Side-chain changes in a nanobody directed at a GRF-type domain-containing protein

Target, a GRF-type domain-containing protein from Triticinae: MVSWSEGSSSSSSDDESVTSQLPRTIPCYEWSGIAHELSSRCLHREPCLRLVAFDSTDTGRRFLACAEEKAELKCNYLEWVDPEWSLALQFCLTELWSMYDKEKTRTG

Starting nanobody: QVQLVESGGGLVQPGGSLRLSCAASGSTSKIFEMGWYRQAPGEQRESVASMFLDISIDYADSVKGRFTISRDNAKNTVALQMNSLKPEDTAVYYCHAGRLGRRDTLDYWGQGTQVTVSS

Backbone model:
């Protein structure tokens, strides 16, 4: 049994759905806000929101998505800015996620 | 999902050679490891040879210098050249692939191919 810490806290919400939804994200000052300067447009033909993925092997990749604030109006447009990571990096991310998941399940 | 198909097993005399081949199909772009395991009757399945990415190759001590794992550059095909075979190499040989899942790794196995080394 491996246990790393007592009373540790998670800063991210685990709201991920089982359907084809946009990746979970993490705040990033340097890649945020509405990308008015880019030509990319979501399915509503509006400028996209800059987001950084915090999800699986795409963690850290920058992307553009619908900027609509109301969830029921948000479209599923997704445009990756960073290419898919190398397989070696993807393996490292997978290992980190596995470790993270194991730590979350030890509490209870 | 990944499917693994082995070939090349058979009966050979001690000191002989065999070449096993394994072809992977399906969702192969996320395969990070391919290799060979073997299992003799009444024993646990053991690693024989593995190739991790383009970085490292590992062999069981009992086969070093006799077995060579190799990969076809353009394909997800891995081969095991087995030379100087001994009766103790008799086992079912299984192809193995490790693949990335969403947040963990996944293991895939072939059906196995029999290798028998006897006089």
């Amino acid at each position: 049994m491996v246990s790393w810490s007592e009373g540790s806290s998670s800063s991210s919400s685990d709201d991920e759905s089982v359907t084809s939804q946009l990746p979970r994200t993490i705040p990033c000052y340097e890649w945020s806000g509405i990308a008015h300067e880019l030509s990319s447009r979501c399915l509503h033909r509006e400028p996209c929101l800059r987001l950084v993925a915090f999800d699986s092997t795409d963690t850290g990749r920058r992307f553009l998505a619908c900027a609509e604030e109301k969830a029921e109006l948000k479209c599923n447009y997704l445009e990756w800015v960073d290419p898919e990571w190398s397989l070696a990096l993807q393996f490292c991310l997978t290992e980190l996620w596995s470790m993270y998941d194991k730590e979350k399940t030890r509490t209870g | 999902q990944v499917q693994l198909v082995e070939s090349g097993g058979g009966l050979v005399q001690p000191g002989g050679s065999l070449r096993l081949s394994c072809a992977a199909s399906g969702s192969t772009s996320k395969i990070f490891e391919m290799g060979w395991y073997r299992q003799a009757p009444g024993e646990q399945r053991e690693s024989v040879a593995s190739m991790f990415l383009d970085i490292s190759i590992d062999y069981a001590d009992s086969v070093k210098g006799r077995f060579t794992i190799s990969r076809d550059n353009a394909k997800n095909t891995v081969a095991l050249q087995m030379n100087s075979l001994k009766p103790e190499d008799t086992a079912v040989y299984y192809c193995h692939a490790g693949r990335l899942g969403r947040r963990d790794t996944l293991d895939y196995w072939g059906q196995g191919t029999q290798v028998t080394v006897s006089s």

No binding was measured; every structure and outcome described here was computed. Residues are numbered sequentially along each chain, without an antibody numbering scheme.

The site centered on a helical stretch of the target, from L87 to D101, and on nearby loops carrying R24, D55 and S56. In the starting model, the nanobody's F32, F52, L53 and L100 covered a largely hydrophobic patch around target L87, A88 and F91, while its K30 hydrogen-bonded to target Q90. Two CDR3 arginines reached the charged residues: R102 paired with target D55, and R103 with target D101. Each variant was built on, and compared with, the best design so far, called the incumbent.

1. G101N added a side chain to a CDR3 glycine that grazed target S56, T57 and T94. The calculations indicated that the change disfavored complex formation. The binder shifted, and although its S27 gained a hydrogen bond to target E16, the asparagine only brushed target D15 and T94. The loop may have needed glycine's small size or backbone freedom.

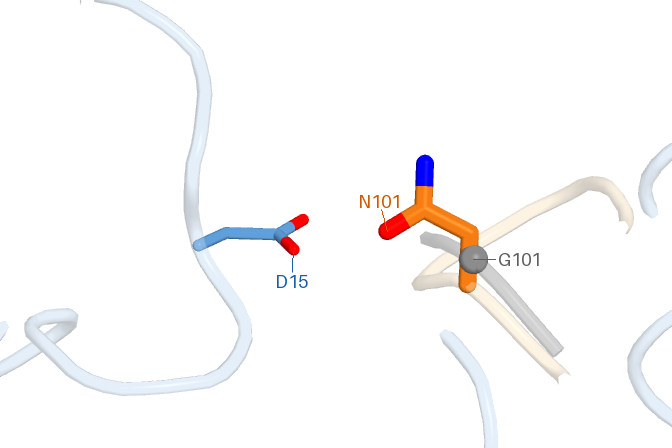
G101N near target D15, with the old binder laid onto the new pose; close-ups show the old side chain in gray, the new in orange and target residues in blue. These views use one predicted model apiece and draw its polar contacts as dashes; the discussion ignores those that don't recur across predictions.

2. L100F replaced the CDR3 leucine that lay against target Q90, F91 and T94. According to the structural model, binding decreased sharply. The variant could not be placed on the target with confidence. Both residues are hydrophobic, so the likely difficulty was fitting a larger, rigid ring against the helix.

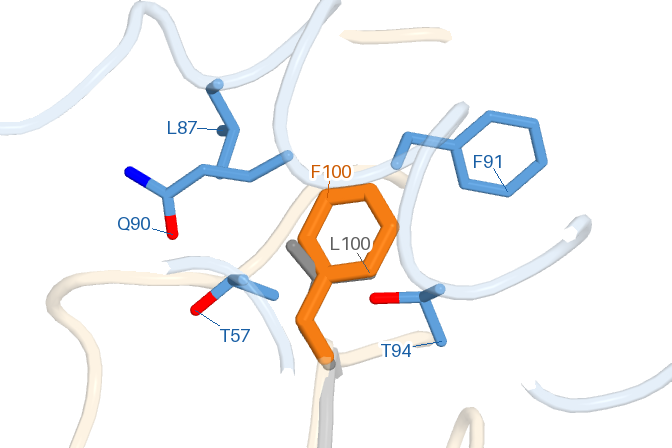
L100F laid onto the earlier design's pose, with target L87, Q90, F91 and T94.

3. R103Y/T105L altered two CDR3 residues. R103 had rested on target W97 and formed a salt bridge with target D101, but lay near the like charge of target R24; T105 had scarcely reached target F91, T94 and E95. The variant's affinity was estimated to be higher, and it became the incumbent. In a shifted pose, Y103 hydrogen-bonded to target R24 and D55, packed against S56 and W97, and made a backbone-to-backbone hydrogen bond with S98. L105 settled onto the three residues that threonine had skimmed. Relief of charge repulsion and fuller packing could both have helped, but the paired changes could not be credited separately.

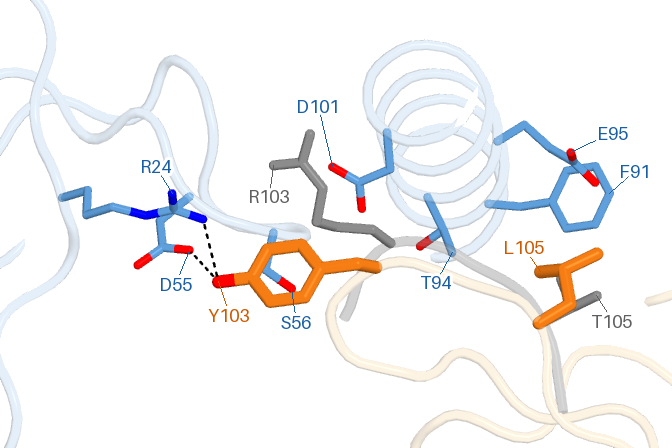
R103Y/T105L with target R24, D55, S56, F91, T94 and E95, the old binder laid onto the new pose.

4. L100F/Y103K replaced both the leucine on target Q90, F91 and T94 and the tyrosine bonded to target R24 and D55. With these changes, the target was predicted to find the nanobody a much looser partner. No reliable pose emerged. Since L100F alone had done the same in the starting design, the result said little about lysine.

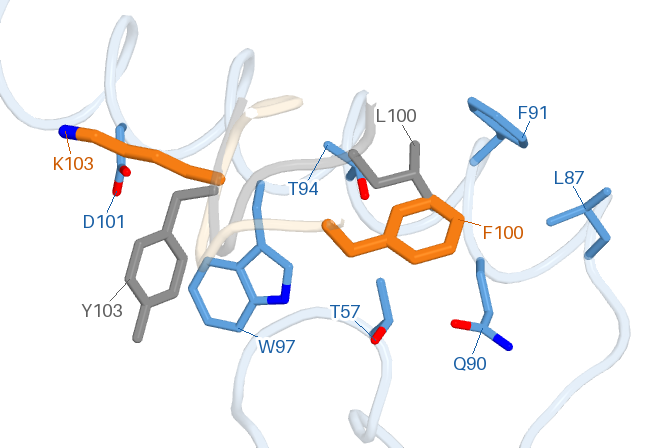
L100F/Y103K with target L87, Q90, F91, T94, W97 and D101.

5. L53H exchanged the CDR2 leucine that covered target L87 and A88. Engineered into the incumbent, it loosened predicted binding. The pose moved, and histidine kept the contact with target L87 but lost A88. A polar ring was probably a poorer match than leucine for these two aliphatic side chains.

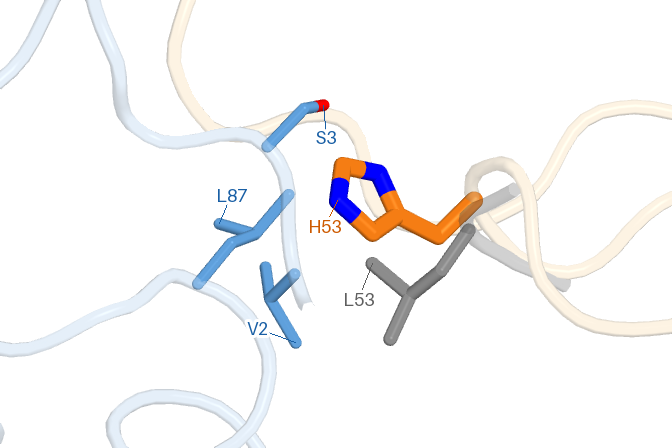
L53H with target V2, S3 and L87, the old binder laid onto the new pose.

6. Y103R/L106Y restored arginine in place of the tyrosine bonded to target R24 and D55, and replaced a CDR3 leucine resting on target D15. The calculations indicated that the pair strongly disfavored complex formation. In the altered pose, R103 regained its salt bridge with target D101, but lacked tyrosine's two side-chain hydrogen bonds and again approached target R24. New hydrogen bonds from Y106 to target D15, and from binder Q1 to target E16, did not compensate. The arginine was a plausible cause, although L106Y was never tested alone.

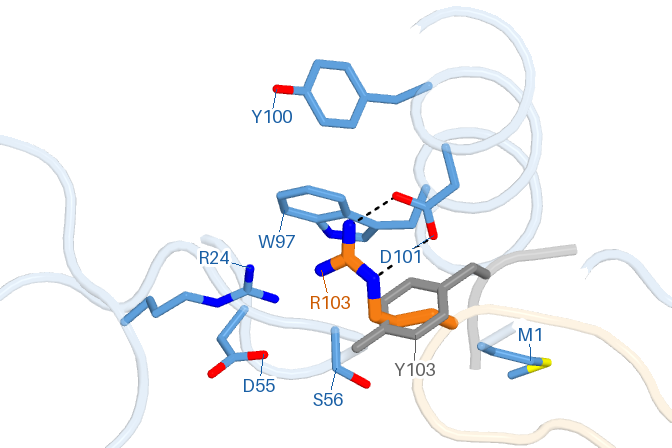
The Y103R change with target R24, D55, S56, W97 and D101.

7. Y103Q changed only the tyrosine, which had bonded to target R24 and D55 and lain against S56 and W97. According to the model, binding fell steeply. The complex had no dependable pose. Glutamine is neutral and can donate and accept hydrogen bonds, so those properties were evidently insufficient; tyrosine's reach and flat packing surface probably mattered too.

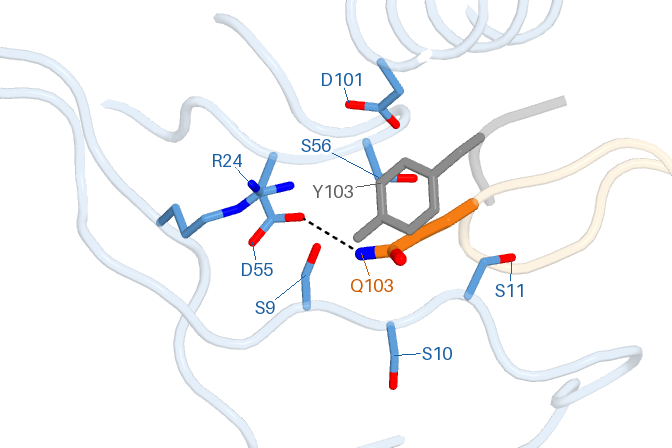
Y103Q with target R24, D55, S56 and D101.

8. S29G removed a CDR1 side chain that made only glancing contact with target L87. The variant's affinity was estimated to be close to that of the incumbent, which was retained. The pose shifted and glycine made no lasting contact, suggesting that the serine had contributed little.

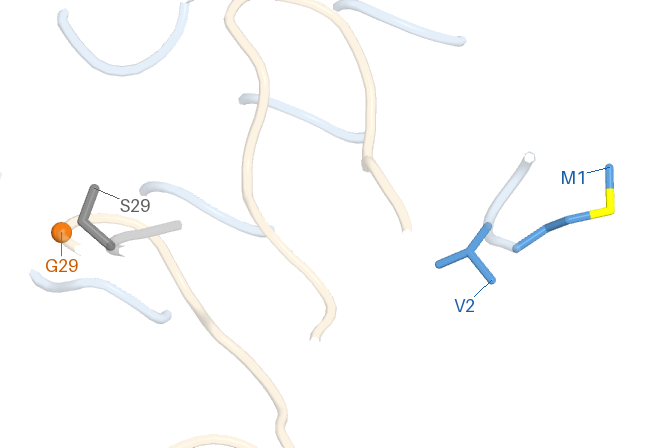
S29G with target M1 and V2.

9. Y103W put a larger aromatic residue in place of the tyrosine spanning target R24, D55, S56 and W97. The target was expected to find this variant a far looser partner. Tryptophan packed against all four residues in a shifted pose, and binder L100 picked up target L87. However, the hydrogen bonds to target R24 and D55 disappeared, as did the backbone bond with S98. Aromatic packing apparently could not substitute for a well-placed hydroxyl group.

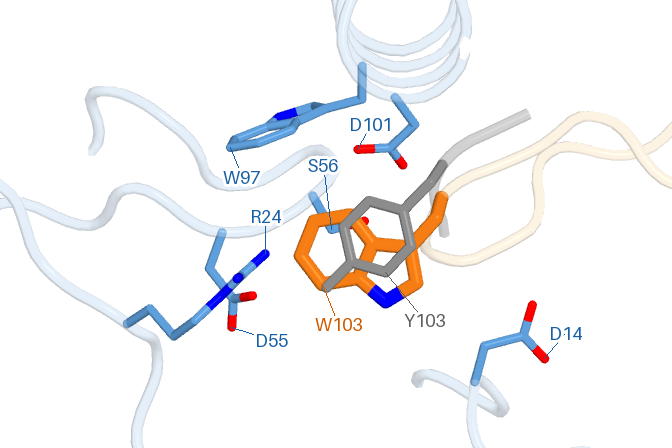
Y103W with target R24, D55, S56 and W97.

10. D104K reversed the charge of a CDR3 residue that had only brushed target T94. Engineered into the incumbent, it tightened predicted binding and was carried forward. Lysine lay against target D15 and formed a salt bridge with it. As the pose adjusted, binder R102 made a backbone-to-backbone hydrogen bond with target D15, Y108 bonded to target E16, and L100 reached target L87. The target's N-terminal region carries a run of acidic residues, D14 to E16, which probably suited a positive neighbor better than a negative one.

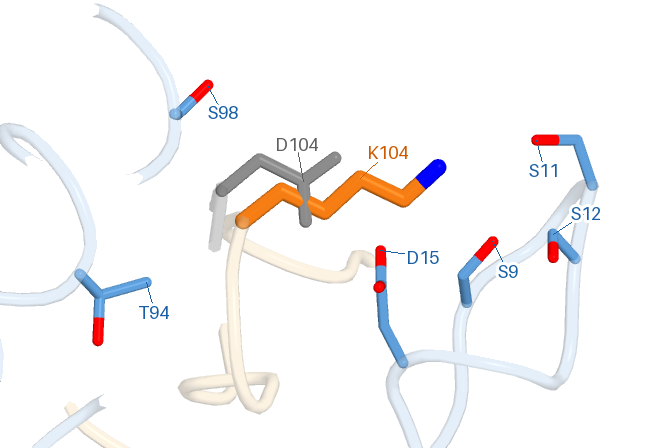
D104K with target S11, D15, T94 and S98.

11. K30H replaced a CDR1 lysine that, in the incumbent, formed a salt bridge with target E84 and a hydrogen bond with Q90. The calculations indicated that the change markedly disfavored complex formation. The binder moved; histidine kept a hydrogen bond to target Q90 and packed against L87, but the salt bridge was gone. Shorter and mostly uncharged at neutral pH, histidine probably could not engage the glutamate as lysine had.

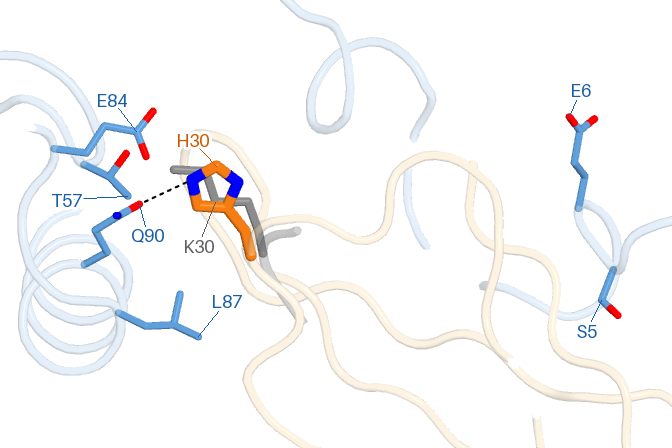
K30H with target E84, L87 and Q90.

12. L100I substituted an isomer for the leucine now lying on target L87, Q90 and F91. According to the model, binding increased, and the variant became the incumbent. Isoleucine touched the same three residues, but the pose shifted and the backbone of binder G101 gained a hydrogen bond to target T94. Branching closer to the backbone may have seated the loop better without adding the bulk of phenylalanine.

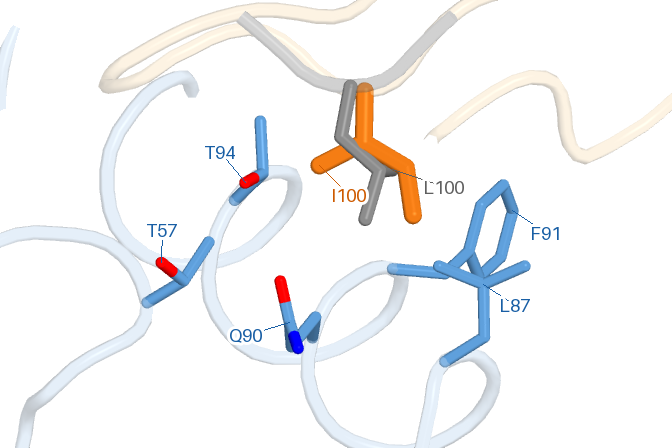
L100I with target L87, Q90, F91 and T94.

13. Y103L placed an aliphatic residue where tyrosine had engaged target R24, D55, S56, W97 and S98. The variant's affinity was estimated to be far lower than the incumbent's. Leucine lost all these contacts, making only a backbone hydrogen bond to target D15, and binder R102 no longer packed against target S56. Hydrophobicity alone seemed inadequate for this partly polar site.

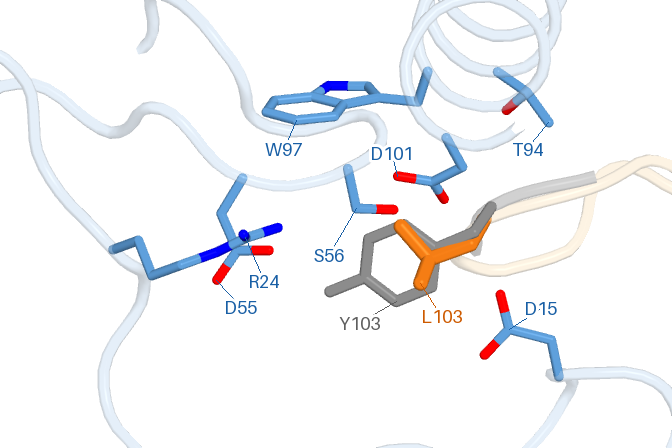
Y103L with target D15, R24, D55, S56 and W97.

14. S27H/E33R changed two CDR1 residues, neither in sustained contact with the target. The target was predicted to find the nanobody an essentially unchanged partner, and the changes were not kept. H27 just reached target E16, while R33 remained unengaged. Even a charge reversal appeared to matter little without a partner nearby, although the two changes were not separated.

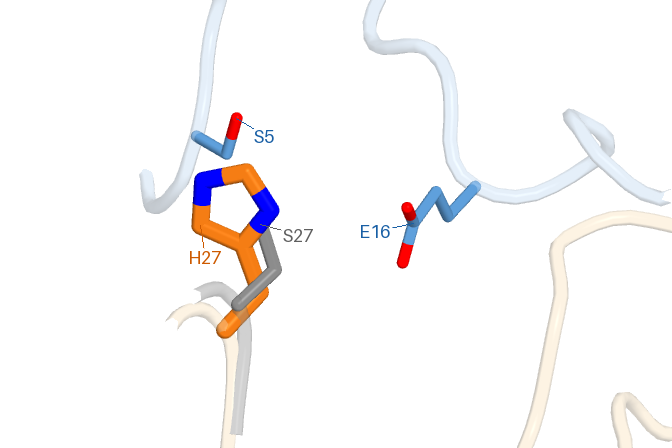
The S27H change with target S5 and E16.

15. G101F/Y103S replaced the glycine whose backbone bonded to target T94 and the tyrosine that bridged target R24 and D55. Engineered into the incumbent, the pair greatly loosened modelled binding. The pose changed, F101 found no stable contact, and S103 made only a hydrogen bond to target S56, against which binder R102 ceased to pack. Either change could have been responsible, since other single substitutions at both positions had been unfavorable.

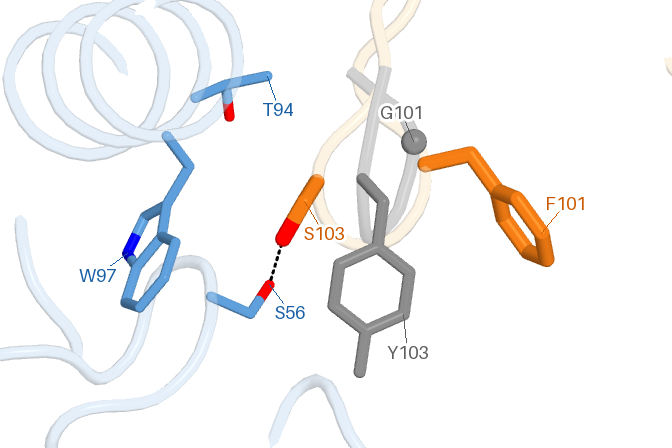
G101F/Y103S with target S56, T94 and W97, the old binder laid onto the new pose.

16. G101V put a small, branched side chain on the glycine bonded to target T94. The calculations indicated that it strongly disfavored complex formation. In the displaced pose, valine merely grazed target D14, D15 and T94; the backbone hydrogen bond was lost, along with the packing of binder R102 on target S56. Polar, aromatic and aliphatic replacements had all accompanied poorer predictions, suggesting that the loop had little room here or needed a conformation that glycine adopts most easily.

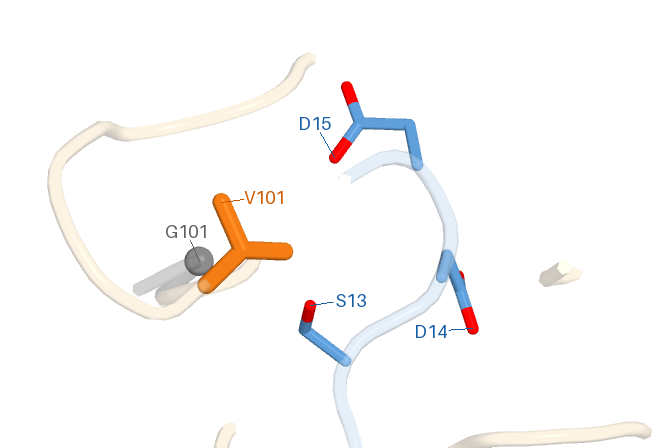
G101V with target S13, D14 and D15, the old binder laid onto the new pose.

The best design overall was variant 12, carrying L100I/R103Y/D104K/T105L. It was predicted to bind far better than the starting nanobody, with moderate confidence in the modelled interface.

Final nanobody: QVQLVESGGGLVQPGGSLRLSCAASGSTSKIFEMGWYRQAPGEQRESVASMFLDISIDYADSVKGRFTISRDNAKNTVALQMNSLKPEDTAVYYCHAGRIGRYKLLDYWGQGTQVTVSS

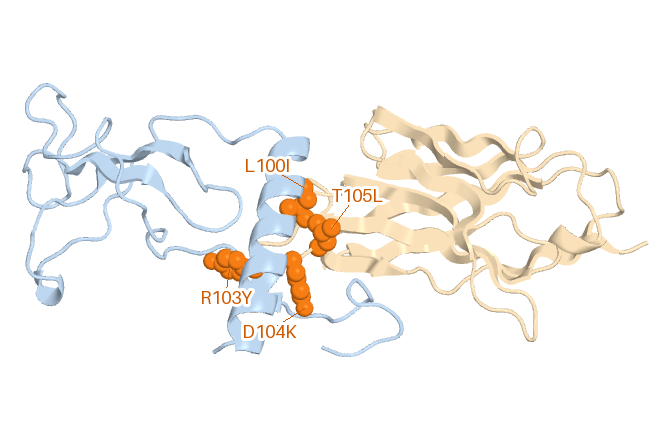
The whole final complex, with the target in pale blue, the binder in pale orange and the side chains that differ from the start as orange spheres.

The predictions favored a binder that covered the target's helix with closely fitting hydrophobic residues: isoleucine at 100 against target L87, Q90 and F91, and leucine at 53 against target L87 and A88. Binder F32, F52 and L105 also packed on target F91, though none was varied alone. The most thoroughly tested preference was for tyrosine at 103, which combined packing on target S56 and W97 with hydrogen bonds to R24 and D55. Glycine was favored at 101, where its backbone bonded to target T94. Lysine was favored at 30, beside target Q90, and at 104, near the target's acidic N-terminal region, although neither lysine's salt bridge was evident in the final model. The changes tried at binder positions 27, 29 and 33 made little difference. The calculations argued against phenylalanine at 100, a side chain at 101, histidine at 30 or 53, and any replacement for Y103 that gave up its ring or its hydroxyl.